The target is a lipocalin family protein from Flavobacteriaceae.

Target sequence: MKQIIIVLSAFILLSCNQNHKKEDLLGTWDIVSSIDIETGEVEEFPESDEELLAEFKSDSLYLIENSNPTNVFSWRINRDTLFLNEADTVYIKELTADKLVVEYDFIGMIRLELKKRKQ

Starting minibinder sequence: MTEAERKVALRKFIANPSSLSAELKAKLEKAYKLATGEDFDRDLYQEFFFGASKEERKEFVEEILEILEELE

Structure prediction before any mutation:
């Protein structure tokens, strides 16, 4: 296997290249799971009558439960960091066209997985 | 429950209370009332909690968790 080292290097470089831009966050995301990082406890939010959504508009982030906005934040992004209300820090761990993974402190460290809503 | 498990329970109570058992939800409602003197209203509380300073949130969380532990 003469090229195993070259292939492994390419995978490492690809995994380090993430582009976090405001435009890539815009839209509606389904909240699909959360993990308590300390305990490893996972909560999954299957598609059901209780929808949990995050909607990123240009100047506001809305949390939505069953079609009702429950919270609104101002938001901005700087590299891999999302700032809510200029105070709370959310770390973007993965952002693709259809997947968002964040980590933040909310009564312990939480990893949240979101899936881009297709409409 | 461990302290970590009580934190998970409190987080669920604030963010997604339907995920809690009826028994645990009732204990958290009682702990909230003991800490604040008021009945729990999730929508009103979420607005208050996210509007509070980080220090105010920390103090609230510590008080609720102490009471929850005492109710066990």
């Amino acid at each position: 296997m003469k090229q195993i080292i070259i292939v492994l290097s390419a995978f490492i470089l690809l995994s380090c290249n993430q582009n976090h831009k405001k435009e890539d966050l815009l839209g509606t995301w389904d909240i699909v799971s959360s993990i308590d990082i300390e305990t490893g406890e996972v909560e999954e939010f299957p598609e059901s009558d209780e929808e949990l959504l995050a909607e990123f508009k240009s100047d506001s982030l809305y949390l939505i439960e069953n079609s009702n906005p429950t919270n609104v934040f101002s938001w901005r992004i700087n590299r891999d960091t999302l700032f809510l209300n200029e105070a709370d820090t959310v770390y973007i761990k993965e952002l693709t066209a259809d997947k968002l993974v964040v980590e933040y402190d909310f009564i312990g460290m939480i990893r949240l997985e979101l899936k881009k809503r297709k409409q | 429950m461990t302290e970590a498990e009580r934190k998970v329970a409190l987080r669920k109570f604030i963010a997604n209370p339907s995920s809690l058992s009826a028994e645990l939800k009732a204990k958290l409602e009682k702990a909230y009332k003991l800490a604040t003197g008021e009945d729990f209203d999730r929508d009103l509380y979420q607005e208050f909690f996210f509007g509070a300073s980080k220090e105010e949130r920390k103090e609230f969380v510590e008080e609720i968790l102490e009471i929850l532990e005492e109710l066990e």

All structures and binding effects described here come from computation, not from measurement.

The first mutant combines S19K and Y45F. In the starting binder, Ser19 lies in a loop and grazes the target's Glu43, while Tyr45 in helix 3 makes no lasting target contact. The pair leaves the predicted hold on the target tighter, and this mutant becomes the parent, the design on which further mutations are made. Lys19 forms a salt bridge with Glu43, and Phe45 stays out of the interface. The new charge pair is the likelier source of the gain, although the two mutations are not tested apart.

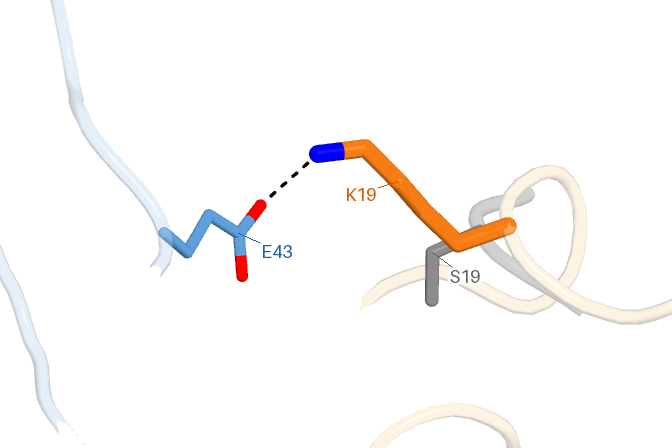
S19K beside target Glu43, with the old binder laid onto the new pose, the old side chain in gray, the new one in orange and target residues in blue. Here and below, any dashes link polar atoms that lie close in one sampled model; the discussion ignores those that don't recur across predictions.

R11L and K54R alter helices 1 and 4. The binder's Arg11 forms a salt bridge with target Asp36, hydrogen-bonds to the backbone of Phe106 and Ile107, and rests against Asp36, Phe106 and Ile110. Its Lys54 bonds to the backbone of target Ala87 and touches Asp88. The binder bearing both mutations is predicted to fall far short of the parent. No reliable bound pose emerges. Leucine can make none of arginine's polar contacts, which probably matters more than the conservative exchange at 54.

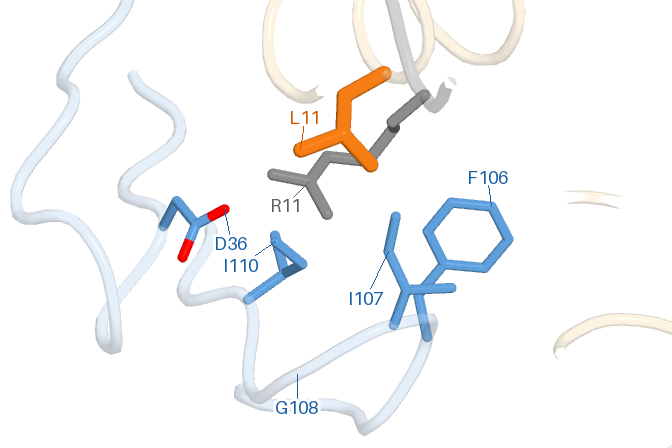
R11L with target Asp36, Phe106, Ile107, Gly108 and Ile110.

I14V and I64T replace two binder isoleucines. Ile14 in helix 1 only brushes target Phe106 and Ile107, and Ile64 in helix 4 has no stable target contact. As a result of these mutations, predicted affinity is gained, and both pass into the parent. Val14 settles against Phe106, and the binder's Arg11 now also leans on Ile107. A smaller side chain may let helix 1 seat more closely on this hydrophobic loop, though Thr64 could contribute indirectly.

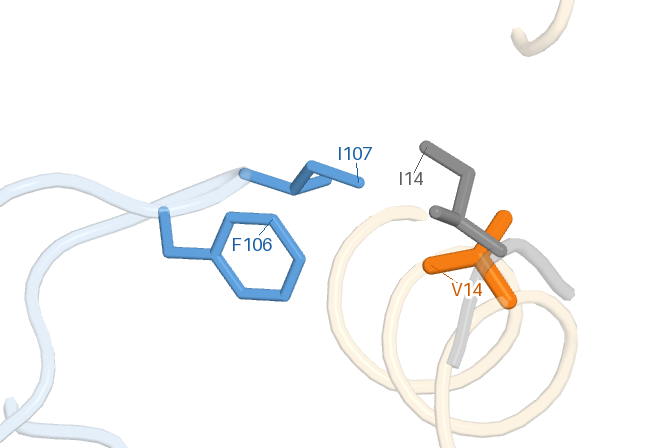
I14V with target Phe106 and Ile107.

R11I comes with Q46T. Arg11 links the binder to target Asp36 and the Phe106 loop, whereas Gln46 in helix 3 lightly touches target Thr70 and Asn71. This mutant's computed affinity sinks far below the parent's. It cannot be placed on the target with confidence. Isoleucine offers hydrophobic surface, but presumably cannot stand in for a guanidinium group that serves both a carboxylate and the backbone.

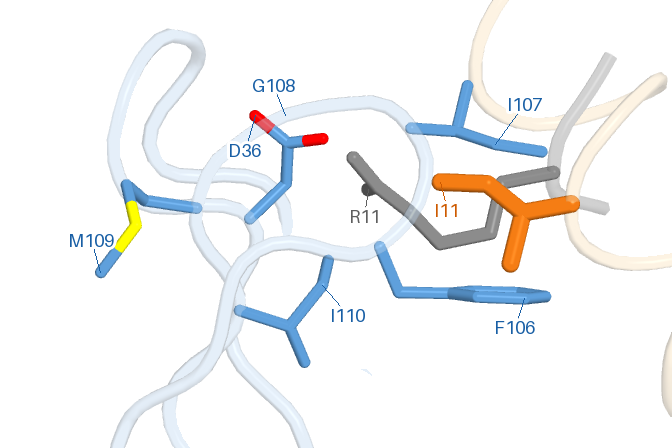
R11I with target Asp36 and the segment from Phe106 to Ile110.

R11G and K19F replace the binder residues that form salt bridges with target Asp36 and Glu43. They leave the modelled grip much looser than the parent's. Gly11 retains only a glancing contact with target Ile107. Phe19 lies against target Glu43 and Phe45, and the binder's Lys7 meets target Gly108, but this added packing seems a poor exchange for the lost charge pairs and backbone hydrogen bonds. Glycine may also weaken helix 1.

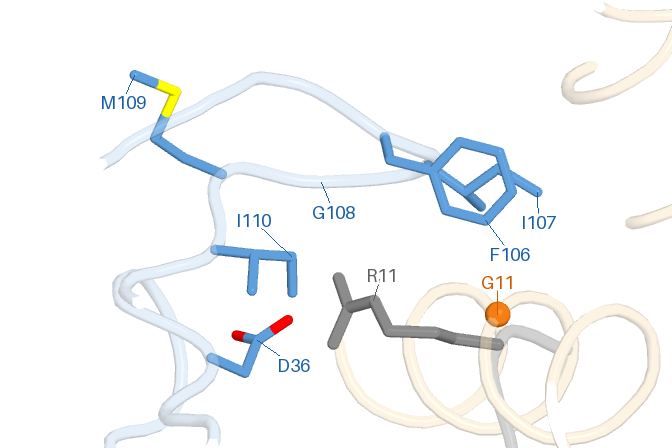
R11G with target Asp36 and residues Phe106 through Ile110.

R11L and K19L put leucine in place of the same partners of target Asp36 and Glu43. The binder bearing them is predicted to underperform the parent by a wide margin. There is no trustworthy pose from which to read contacts. A reasonable inference is that neutral side chains are ill suited to facing these acidic residues.

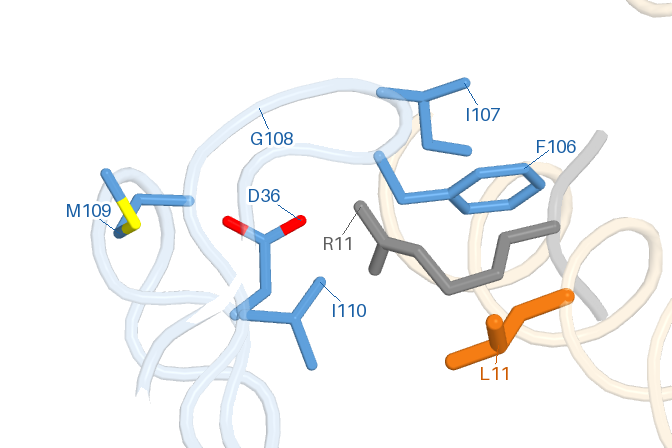
R11L near target Asp36 and the stretch from Phe106 to Ile110.

F50L and R57N affect another part of the binder. Phe50 in helix 3 rests on target Phe106, and Arg57 in helix 4 forms a salt bridge with target Asp88. With these mutations, predicted affinity is lost relative to the parent. Leu50 merely skims target Asn71 and Asp88, and Asn57 finds no steady partner. Asparagine is short and uncharged, and leucine lacks an aromatic face, so either could account for the decline.

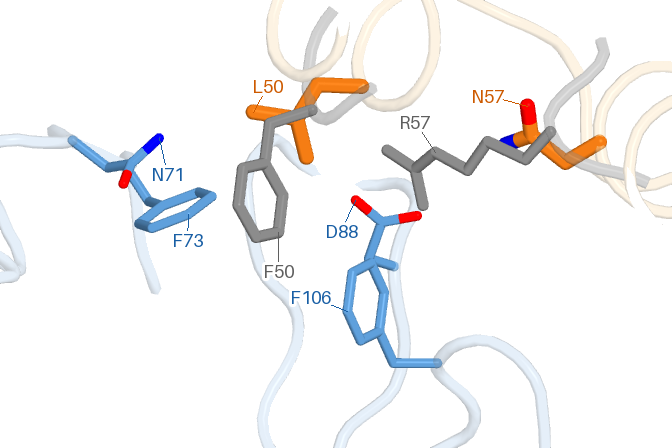
F50L and R57N with target Asn71, Phe73, Asp88 and Phe106.

R11L and K12Q change neighbors in helix 1, where Arg11 engages target Asp36 and the Phe106 loop, and Lys12 pairs with target Glu41. The mutant's expected affinity drops far below that of the parent. No dependable pose is found. Leu11 has now fared badly alongside three different mutations, which points to the missing arginine as the common cause, though losing the lysine's charge may add to it.

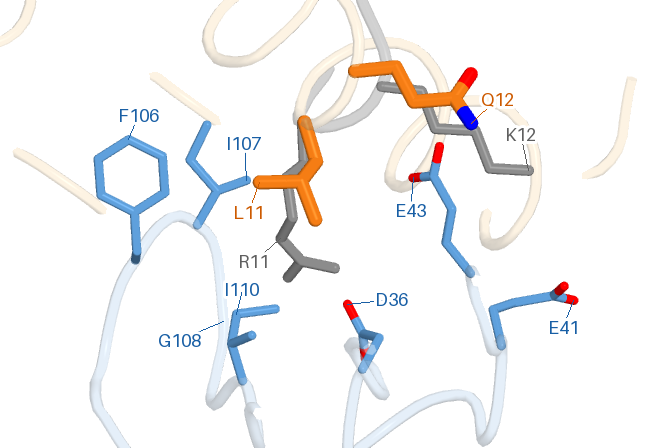
R11L and K12Q with target residues including Asp36, Glu41, Glu43, Phe106 and Ile107.

F50Y and R57P replace the binder's ring on target Phe106 and its bridge to target Asp88. Together they leave the predicted hold far looser than the parent's. Tyr50 lies against target Phe73, and Pro57 makes no sustained contact. Besides removing a charge, proline tends to distort helices, which may explain why this loss is large. The effect of the tyrosine cannot be separated out.

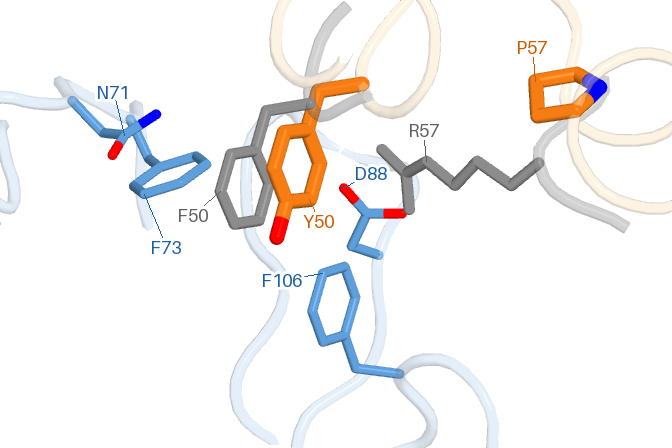
F50Y and R57P with target Asn71, Phe73, Asp88 and Phe106.

Q46S and F49W both fall in helix 3. Gln46 has only fleeting contact with target Thr70 and Asn71, and Phe49 sits against target Phe106. The binder bearing this pair is predicted to outperform the parent, and takes its place. Ser46 hydrogen-bonds to Asn71, and Trp49 covers target Ile107 as well as Phe106. The broader indole probably buries more of the hydrophobic loop, while the short serine may form its bond at little cost in flexibility. Either or both could supply the gain.

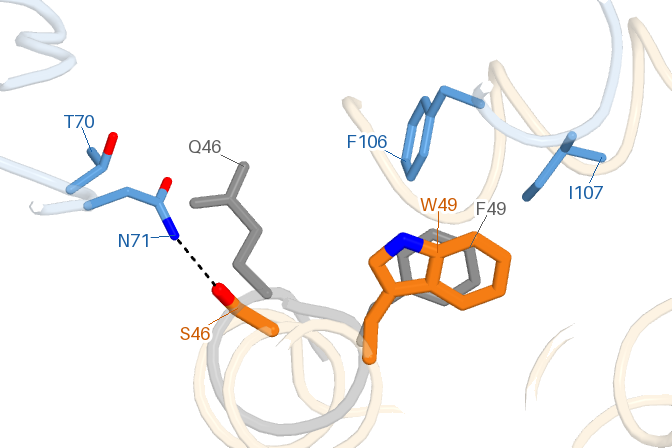
F49W and Q46S with target Thr70, Asn71, Phe106 and Ile107.

L10R is paired with N16M. Leu10 in helix 1 contacts target Ile107, and Asn16, in the following loop, just reaches target Glu50. As a result of the pair, a great deal of predicted affinity is lost. The mutant has no convincing bound arrangement. Since Asn16 contributes little contact, the likelier fault is a charged arginine placed against the target's nonpolar isoleucine.

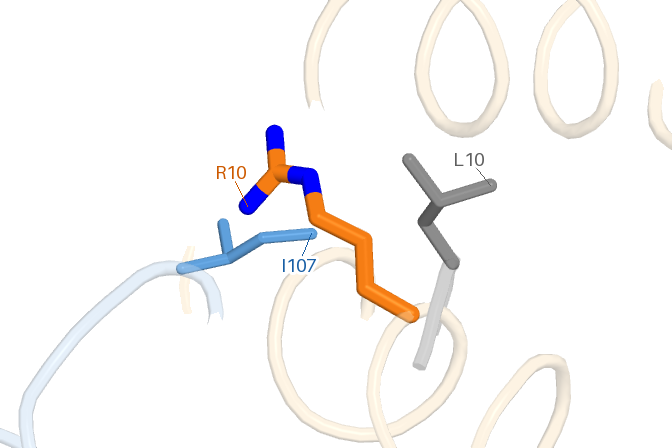
L10R with target Ile107.

V14L and W49I exchange one hydrophobic binder residue for another at each site. Val14 touches target Phe106, and Trp49 spans Phe106 and Ile107. This mutant's modelled affinity falls far beneath the parent's. Leu14 only grazes those two residues, Ile49 has no steady contact, and the binder's Arg11 shifts its packing from target Ile107 to Asp36. The loop appears to require a particular shape, which hydrophobicity alone does not provide.

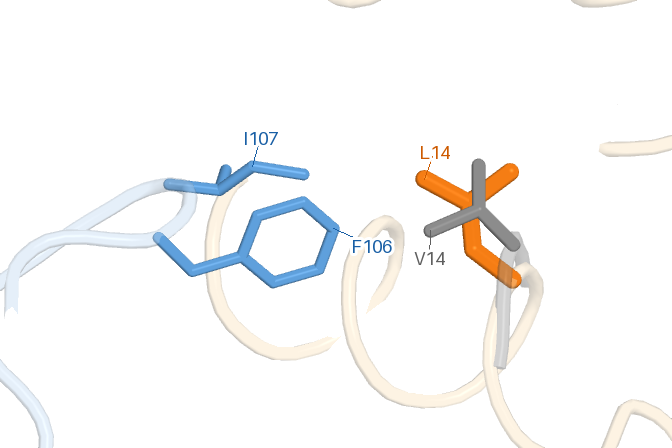
V14L with target Phe106 and Ile107.

V8K and S46Q replace Val8 in helix 1, which rests on target Asp36, and Ser46, which bonds to target Asn71. They leave the predicted hold about as it was, and the parent is retained. Lys8 contacts target Asp36, Thr39 and Glu41, forming a salt bridge with the last, and Gln46 keeps the bond to Asn71. The binder's Lys7 gains a bridge to target Glu38, but its Arg11 loses the hydrogen bond to the Phe106 backbone. These gains and losses may cancel.

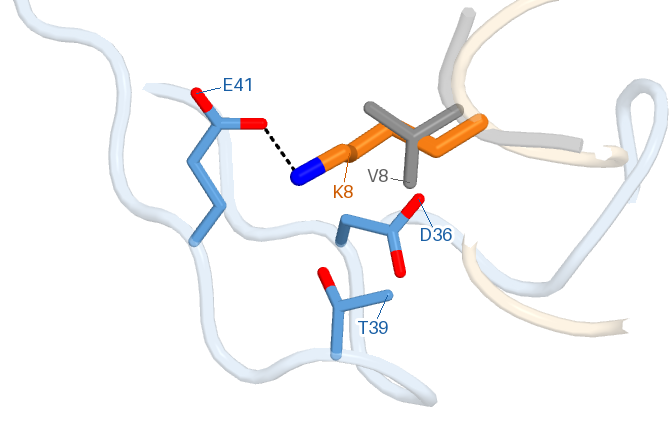
V8K with target Asp36, Thr39 and Glu41.

V8E and K19G replace the valine beside target Asp36 and the lysine paired with target Glu43. The binder bearing them is expected to underperform the parent. Glu8 hydrogen-bonds to target Thr39 but brings its negative charge close to Asp36 and Glu41, and Gly19 loses touch with the target. The binder's Lys7 again bridges to Glu38, while its Arg11 leans on Asp36 and gives up the Phe106 backbone bond. Repulsion and the missing salt bridge at 19 are both plausible causes.

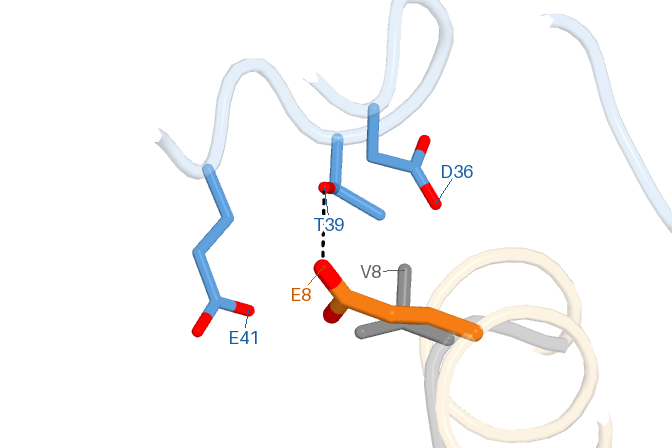
V8E with target Asp36, Thr39 and Glu41.

L10Y and R11S alter adjacent binder residues that both touch target Ile107, with Arg11 also holding Asp36 and the loop backbone. These mutations cost much of the parent's predicted affinity. Tyr10 and Ser11 both still meet Ile107, but the arginine's polar contacts are gone. At target Glu43, the binder's Asn16 gains a hydrogen bond while its Lys19 slips from a salt bridge to simple packing. Covering Ile107 is apparently not enough.

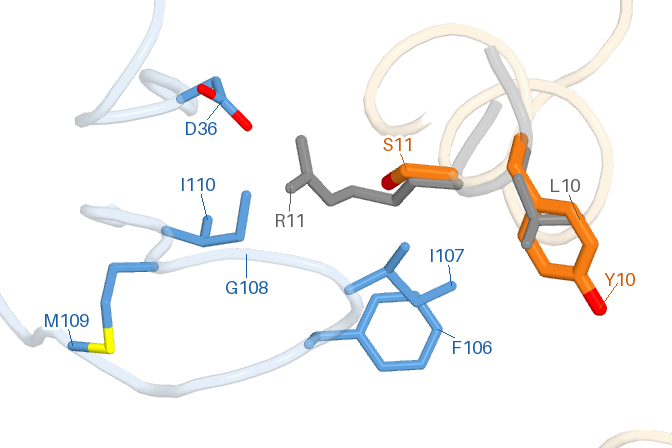
R11S and L10Y with target Asp36 and residues Phe106 through Ile110.

K7E and R11T change successive turns of helix 1, where Lys7 lies along target Ile107 and Arg11 joins that loop to Asp36. The mutant's predicted affinity sinks far below the parent's. Its position on the target is uncertain. Threonine is probably too short to reproduce the arginine's network, and reversing the charge at 7 may further disfavor approach to an acidic surface.

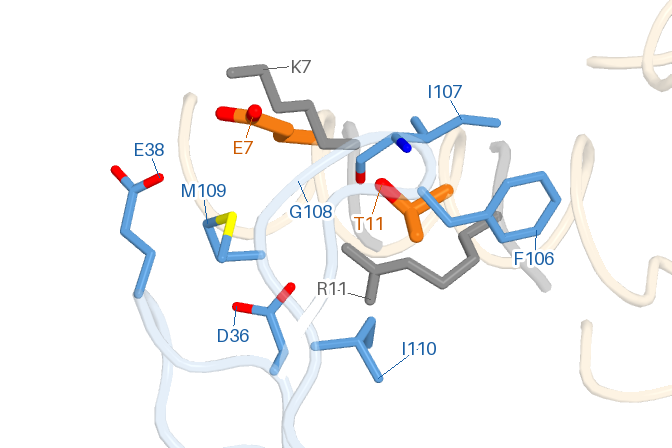
R11T and K7E, with the mutant laid onto the parent's pose, near target Asp36, Glu38 and Phe106 through Ile110.

R42A and R57K replace two binder arginines. Arg42 in helix 3 forms a salt bridge with target Glu65, and Arg57 forms one with target Asp88. The mutations leave the computed hold much looser than the parent's. Ala42 has no lasting contact, whereas Lys57 preserves the bridge to Asp88. This suggests that the lost pairing with Glu65 is the main cost, although lysine may be an imperfect substitute at 57.

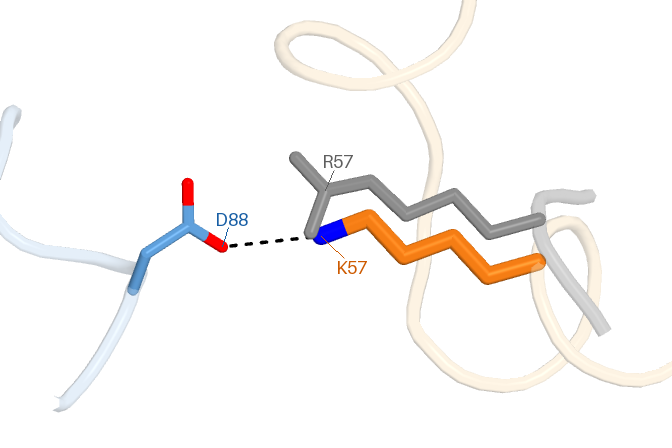
R57K with target Asp88.

V8F and V14F put aromatic rings in place of the helix 1 valines that touch target Asp36 and Phe106, respectively. The binder bearing both is predicted to do far worse than the parent. Phe14 contacts target Phe106 and Ile107, but Phe8 finds no stable partner. The binder's Ala4 leaves target Glu38, and its Lys12 switches from target Glu41 to Glu43. These shifts suggest that the added bulk displaces the helix.

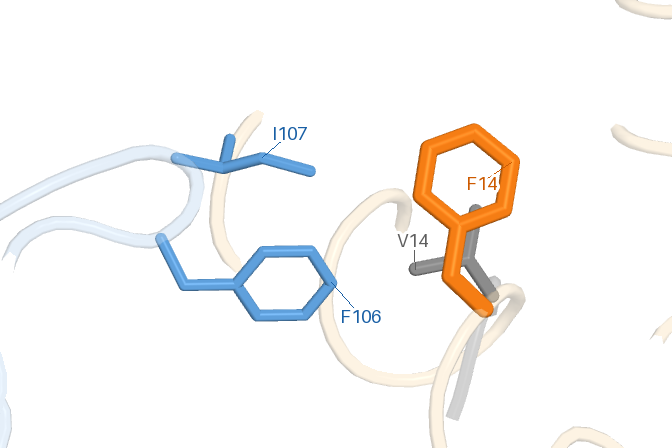
V14F with target Phe106 and Ile107.

The best design of the series carries I14V, S19K, Y45F, Q46S, F49W and I64T. It is predicted to bind far better than the starting minibinder, and its interface is modelled with confidence.

Final sequence: MTEAERKVALRKFVANPSKLSAELKAKLEKAYKLATGEDFDRDLFSEFWFGASKEERKEFVEETLEILEELE

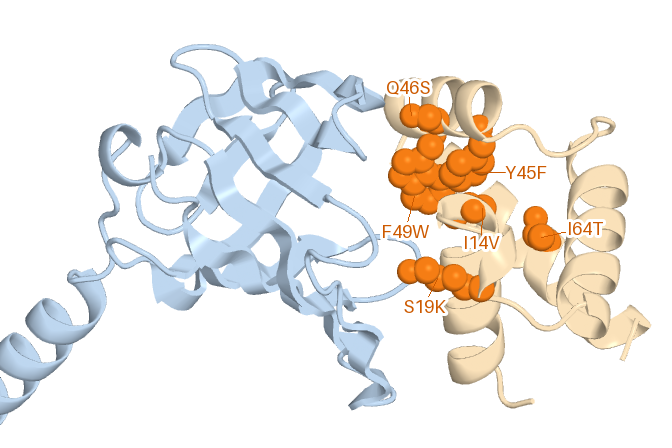
The whole final complex, with the target in pale blue, the binder in pale orange and the side chains that differ from the start as orange spheres.

The predictions favor a binder that fits closely around the target's Phe106 and Ile107 and meets the surrounding acidic residues with positive charges. Arginine at binder position 11 does both, pairing with Asp36 while bonding to the loop backbone and packing against the loop. Every mutant lacking it fares far worse, though each also carries a second mutation. Around the same loop, the favored binder residues are leucine at 10, a compact valine at 14 and a broad tryptophan at 49, supported by Lys7 and Val61. Nearby, the binder's Phe50 rests on target Phe73, and a hydrogen-bonding residue at 46, serine or glutamine, reaches target Asn71.

The other favored charges are the binder's Lys12, Lys19, Arg42 and Arg57, which face target Glu41, Glu43, Glu65 and Asp88, respectively. Binder position 8 appears to accept valine or lysine, while Phe45 and Thr64 have no evident role at the interface. As far as paired mutations can show, the predictions argue against removing the basic side chains, adding acidic ones at 7 or 8, placing a charge at 10, crowding 8 and 14 with large hydrophobic groups, giving up the aromatic rings at 49 and 50, or putting proline into helix 4.